Engineer: The target is a flavin reductase-like domain-containing protein from Actinomycetes.

Target sequence: MNSTQTDRIVEQSSIAPSAELPVNVAAPTEQTPNFVEAMRVLATGVVILTVDVDGQPWGVTISSCSSLSAAPPRLVCSLKSNSAAAAAIASGDRFGINILSAAQVDLAASSAQPGTPKFLHPDVLIHRDNPEVATPQIAGALYNLDCEVVSRVQIIEHDLVVGQVRWSNCGPEHDPLLYFNKSFRALARQT

Starting minibinder sequence: MSEFLKEFLEALFKRVEKSKDKRLRKLAIRFLFFLSRFFRKSGDKESMRIIEEYFNKFVLRAR

Here is the predicted structure of the unmutated complex.
């Protein structure tokens, strides 16, 4: 049980192919630090941030979620300020954090894909009638967290959003989905 | 086809933007959800991109 075959994603959305584009992006090794390459090897967990947008469940894959404090329970996410995600949170003050299992790579990939509306199909959601939960909850995740925004600061072109966890659910899966070196990964299991 | 979709969604966006009727906005978002499922099924990637563009416009205008 070794590796997943997810490295068929050849070109990120960040640049057009050089054969078509006359403007060349400067080689990183000569003019800029290799910051992007360094961040690619910082392995992270994968979450889907969820919002109820006017009655429609919506979600986007992010890897920028970190714990901020345990008491009170708070987390922080980084979002591009002009993204639909940043705007969706600003329209209501609740958002969900769904910590994905290794079985959810396809959902993570589709919810990250540029040029695709990030609506969530009802079949991927937990259908519970719980008035304390205000956000879509993804079934099969390791954990679902329902958060209230308690602080938001814009730093240049990004928002740092601090959420206080108001409700949580432990899901049925135990193996995390990871992101490392431009691909989704799972833990190697030995025992 | 995608040309007609874009013209239609632009007209819808302008009407919703001028209206202060929150129900019209909810219906427009629900319509985008329906369209996204339809064009995903047919594999029409350009129409999907257009739908995402207009979803983003609707959401960004909410604030």
């Amino acid at each position: 049980m070794n590796s997943t075959q997810t490295d068929r994603i050849v070109e990120q959305s960040s640049i057009a192919p050089s054969a078509e584009l006359p403007v060349n992006v400067a080689a990183p090794t000569e003019q800029t630090p290799n910051f992007v390459e360094a961040m690619r090897v910082l392995a992270t967990g994968v979450v889907i941030l969820t919002v109820d947008v006017d009655g429609q469940p919506w979600g986007v894959t992010i890897s920028s979620c970190s714990s901020l404090s345990a008491a009170p329970p708070r987390l922080v996410c980084s979002l591009k300020s002009n993204s639909a995600a940043a705007a969706a949170i600003a329209s209501g003050d609740r958002f969900g954090i769904n910590i994905l299992s290794a079985a959810q790579v396809d959902l993570a990939a589709s919810s990250a894909q540029p040029g695709t509306p990030k609506f969530l199909h009802p079949d991927v959601l937990i259908h519970r009638d719980n008035p304390e939960v205000a956000t879509p909850q993804i079934a099969g995740a390791l954990y679902n967290l329902d958060c209230e925004v308690v602080s938001r600061v814009q730093i240049i072109e990004h928002d740092l959003v601090v959420g206080q966890v108001r409700w949580s659910n432990c899901g049925p899966e135990h193996d995390p989905l990871l992101y490392f070196n431009k691909s989704f990964r799972a833990l190697a299991r030995q025992t | 086809m995608s040309e007609f979709l874009k013209e239609f969604l632009e007209a819808l966006f302008k009407r919703v933007e001028k209206s202060k009727d929150k129900r019209l906005r909810k219906l427009a978002i629900r319509f985008l959800f329906f369209l996204s499922r339809f064009f995903r099924k047919s594999g029409d990637k350009e129409s999907m991109r257009i739908i995402e563009e207009y979803f983003n416009k609707f959401v960004l205008r909410a604030r």

Analyst: All structures and outcomes here are computed predictions about the binding interface, not measurements.

Engineer: The first trial is K45R, in the binder's third helix. What happens?

Analyst: It is predicted to be tolerated. Neither lysine nor arginine makes lasting contact with the target, and the charge stays the same. The starting design remains the parent.

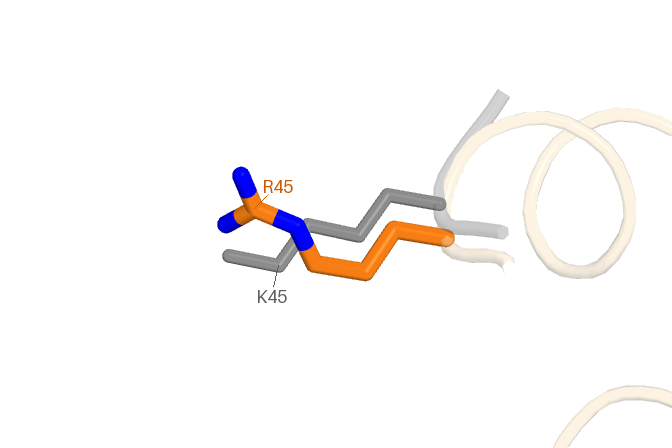
K45R, with no target residue close enough to draw; in close-ups the old side chain is gray, the new one orange and target residues blue. Dashes in these pictures mark polar contacts in a single prediction; the description keeps to bonds found in a majority of the models.

Engineer: What about E52Q, in the same helix?

Analyst: Predicted binding is reduced. The parent's glutamate lies against the target's G115, T116 and P117, hydrogen-bonds to the backbone of the first two, and forms a salt bridge with K118. Glutamine has a similar shape but no charge, and the variant cannot be placed reliably on the target. The charge probably matters, and E52 stays.

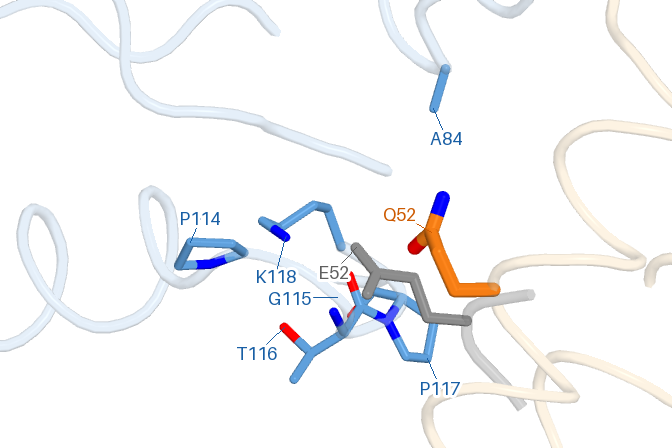
E52Q beside target A84 and P114 through K118.

Engineer: And F55S, one turn along?

Analyst: It is predicted to be damaging. F55 rests on a hydrophobic patch formed by the target's V53, W58 and F119. Small, polar serine presumably leaves that patch uncovered, and no dependable binding arrangement emerges. F55 is kept.

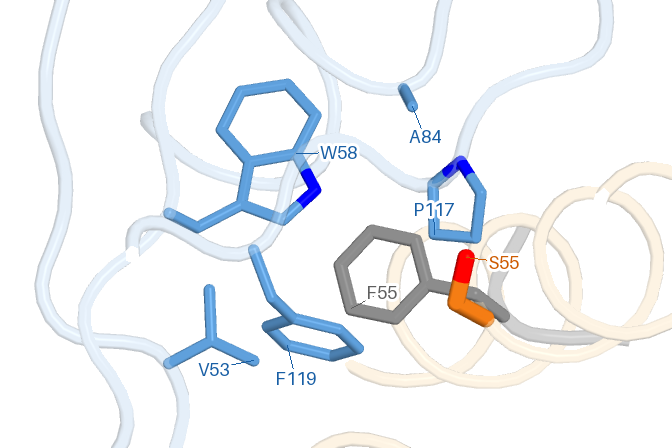
F55S with target V53, W58, A84, P117 and F119.

Engineer: How does E52K fare?

Analyst: It is predicted to destabilize the complex severely, and the binder's position is again uncertain. Lysine would bring positive charge toward the target's K118 and cannot accept backbone hydrogen bonds. Reversing the charge costs more than removing it, which fits a need for an acidic residue.

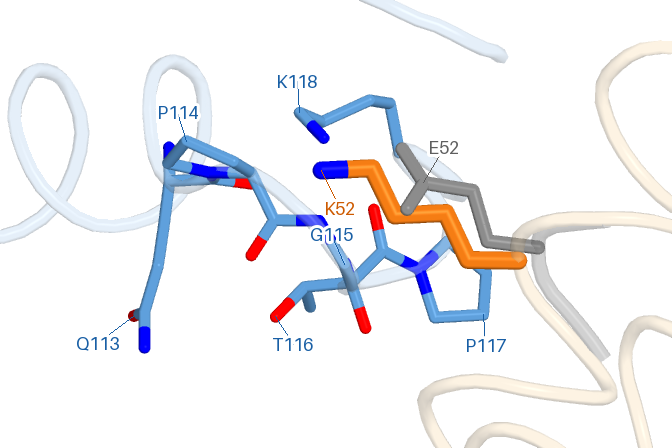
E52K, laid onto the parent's pose, beside target Q113 through K118.

Engineer: What does R63K do, at the binder's C-terminus?

Analyst: Predicted binding is essentially unchanged. Arginine's contact with the target's A90 disappears, while binder L60 picks up target N82. The terminal contact seems dispensable, but with no gain the parent stands.

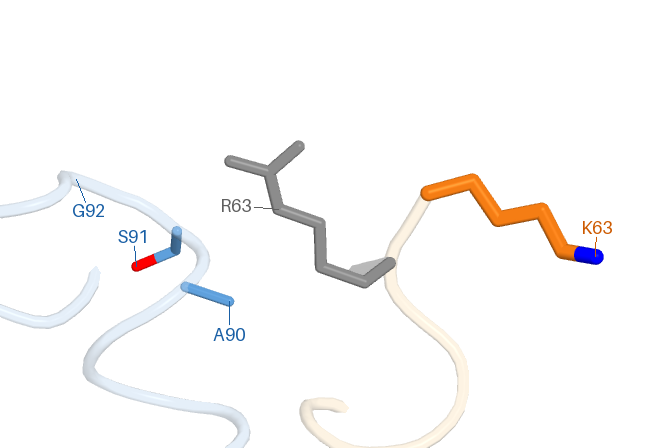
R63K near target A90, S91 and G92.

Engineer: What about the pair M48G/R63S?

Analyst: Together they are predicted to be highly damaging, and the docking becomes unreliable. In the parent, M48 in the third helix sits against target P117, and R63 against A90. Glycine removes a hydrophobic side chain and tends to loosen helices, so M48G is the likelier cause, but neither substitution is tested alone. Both are dropped.

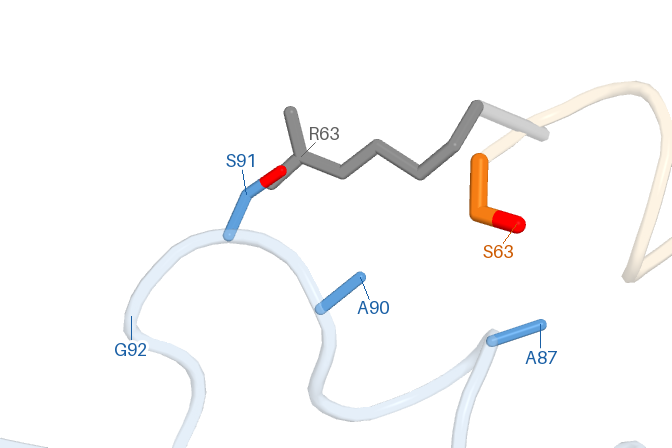
R63S, one of the pair, near target A87, A90, S91 and G92.

Engineer: And R37F, in the second helix?

Analyst: Predicted binding is greatly improved. Arginine only grazes the target's H121, whereas phenylalanine settles against F119, L120 and H121. A nonpolar ring probably suits these aromatic and aliphatic neighbours better than a flexible, charged chain. This variant becomes the parent.

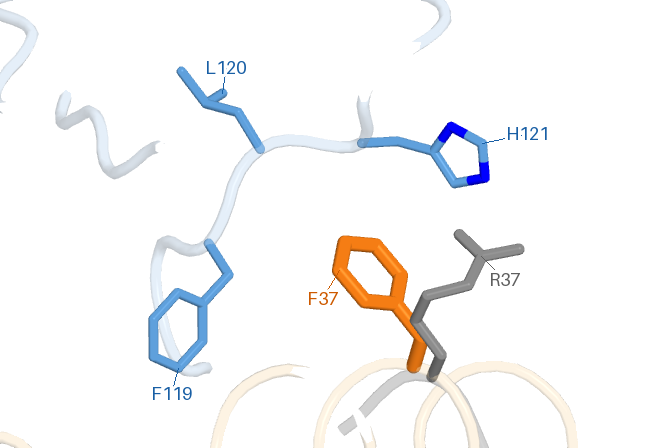
R37F with target F119, L120 and H121.

Engineer: How does L32Y do, in that same helix?

Analyst: It is predicted to destabilize the complex. Both leucine and tyrosine touch target F119, but other contacts shift. Binder I29 loses F119 and V59 loses A87, while L60 gains V53, W58 and A88. The larger ring may nudge the binder into a poorer fit, so L32 stays.

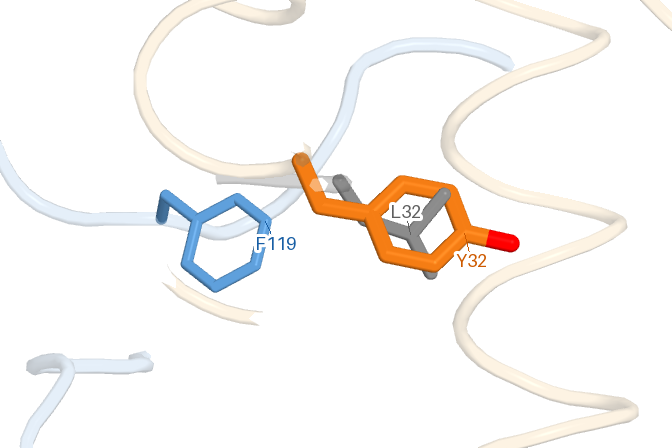
L32Y next to target F119.

Engineer: What happens with F37Y?

Analyst: Predicted binding is sharply reduced. Tyrosine adds only a hydroxyl, yet it holds none of phenylalanine's contacts with target F119, L120 and H121. The site may lack room or a partner for a polar tip, which would also fit arginine's poor showing. F37 is retained.

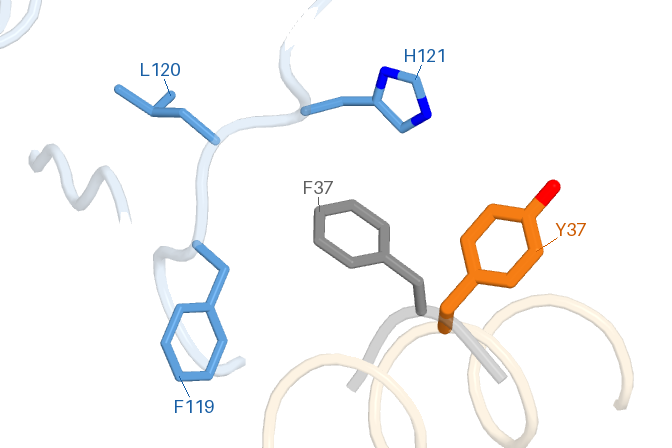
F37Y with target F119, L120 and H121.

Engineer: And R63Q?

Analyst: It is predicted to be tolerated. In this parent the arginine lies against target A87, while glutamine just brushes A90. The terminus apparently needs neither that contact nor a positive charge. The parent is unchanged.

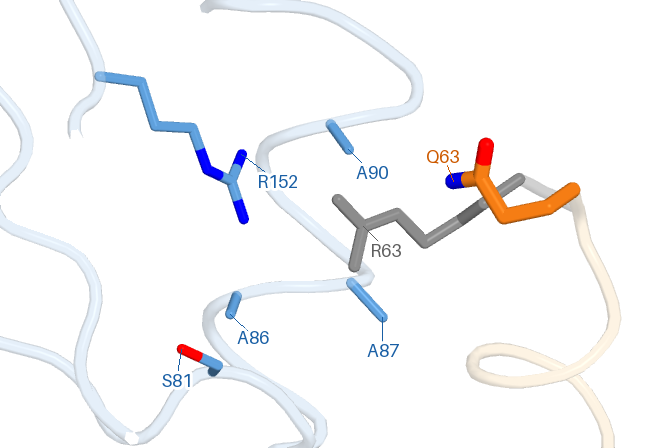
R63Q near target S81, A86, A87, A90 and R152.

Engineer: What about F33N, in the second helix?

Analyst: It is predicted to be advantageous. Phenylalanine touches the target's Q56, P57, F119 and P122. Asparagine gives up both prolines, keeps Q56 and F119, and adds a hydrogen bond to Q56. The gain could come from that bond or from removing a bulky ring. F33N is carried forward.

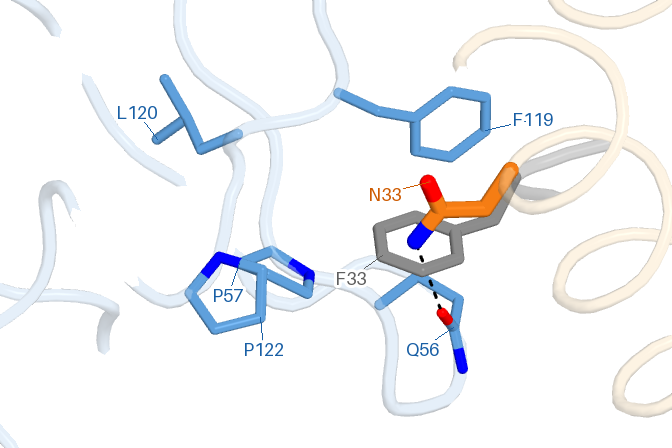
F33N with target Q56, P57, F119, L120 and P122.

Engineer: How does I29Y/R40K fare, both in the second helix?

Analyst: Predicted binding is about the same. Isoleucine contacts target D54, Q56 and F119, while tyrosine lies against V53 and D54. R40's hydrogen bond to the backbone of target P117 is lost, and lysine finds no lasting partner. Elsewhere, binder M48 gains T116 and N33 loses its packing against Q56. A gain and a loss may cancel, or both substitutions may be neutral. Neither is adopted here.

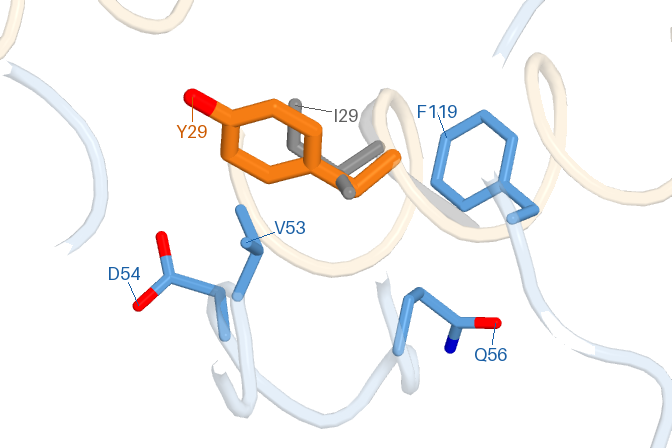
I29Y, from the I29Y/R40K pair, with target V53, D54, Q56 and F119.

Engineer: And I29Y/V59I, which spans the second and third helices?

Analyst: This pair is predicted to stabilize the complex. Y29 again trades target Q56 and F119 for V53 and keeps D54. I59 retains valine's contacts with target A84 and A87 and also reaches A88, plausibly filling space along that alanine-rich helix. Neither substitution appears alone, so the credit cannot be divided. Both enter the parent.

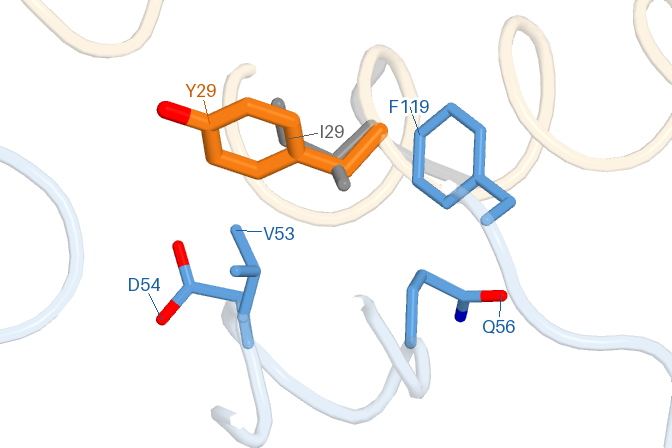
I29Y, from the I29Y/V59I pair, with target V53, D54, Q56 and F119.

Engineer: What does I59F do?

Analyst: It is predicted to be very damaging. Phenylalanine still touches target A87 and A88 but loses A84. That small change hardly explains so large a drop, though the rigid ring may be too bulky for a space that accepts valine and isoleucine. I59 stays.

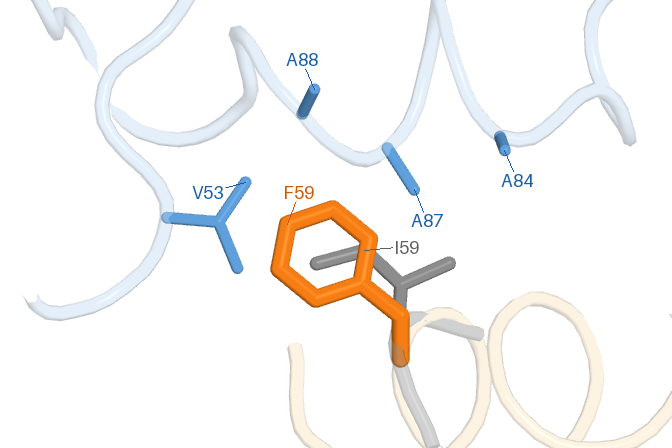
I59F with target V53, A84, A87 and A88.

Engineer: What about N33A?

Analyst: Predicted binding is effectively unchanged. Alanine still touches target Q56 and F119 but cannot form the side-chain hydrogen bond. That bond therefore looks unnecessary, and the earlier gain from F33N more likely reflects shedding the ring. The parent keeps N33.

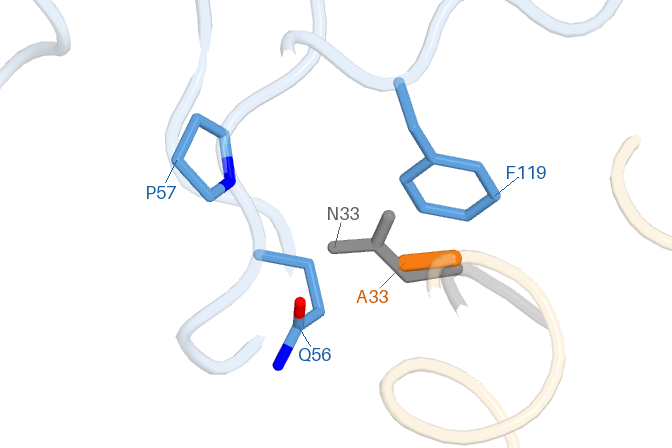
N33A with target Q56, P57 and F119.

Engineer: And S2A, in the first helix?

Analyst: It is predicted to be neutral. Neither residue engages the target in any sustained way, and S2 stays.

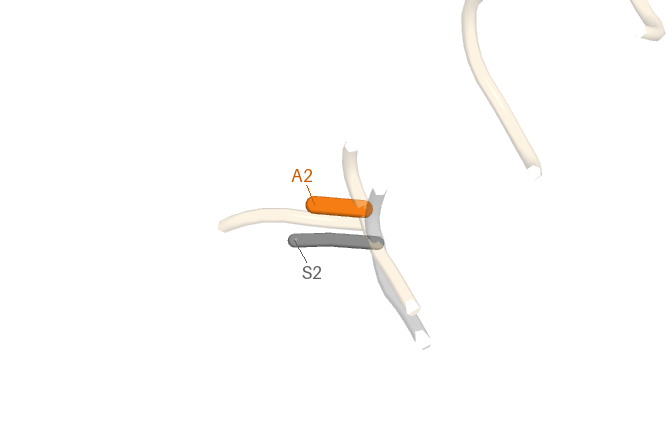
S2A, with no target residue close enough to draw.

Engineer: Which design is best overall?

Analyst: The one carrying I29Y/F33N/R37F/V59I. Its predicted binding is greatly improved over the start, and its interface is modelled with confidence.

Final sequence: MSEFLKEFLEALFKRVEKSKDKRLRKLAYRFLNFLSFFFRKSGDKESMRIIEEYFNKFILRAR

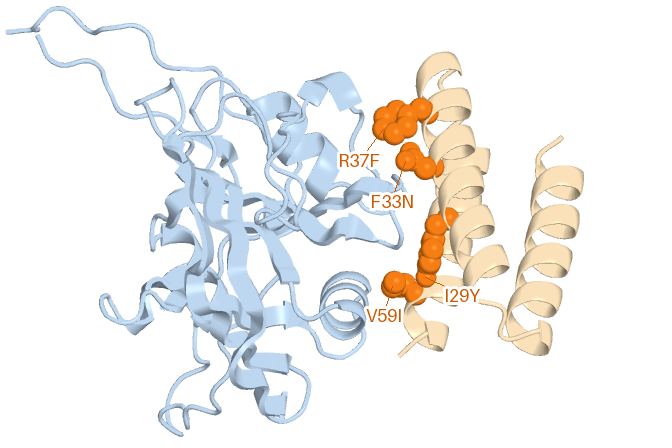
The whole final complex, with the target pale blue, the binder pale orange and side chains that differ from the start as orange spheres.

Engineer: So what does this target want from a binder?

Analyst: The predictions favor an interface carried by the binder's second and third helices. They favor glutamate at 52, facing the target's G115–K118 loop, and phenylalanine at both 55, over V53, W58 and F119, and 37, against F119, L120 and H121. Position 59 suits a branched aliphatic residue against the target's alanines, with isoleucine doing well alongside Y29. Position 32 prefers leucine to tyrosine, and 33 prefers a small side chain, polar or not. M48 is probably worth keeping against target P117, while binder positions 2, 45 and 63 accept conservative or polar replacements of the kind tried singly here.

The predictions argue against removing or reversing the charge at 52, serine at 55, a polar tip at 37, and the aromatic rings tried at 32, 33 and 59.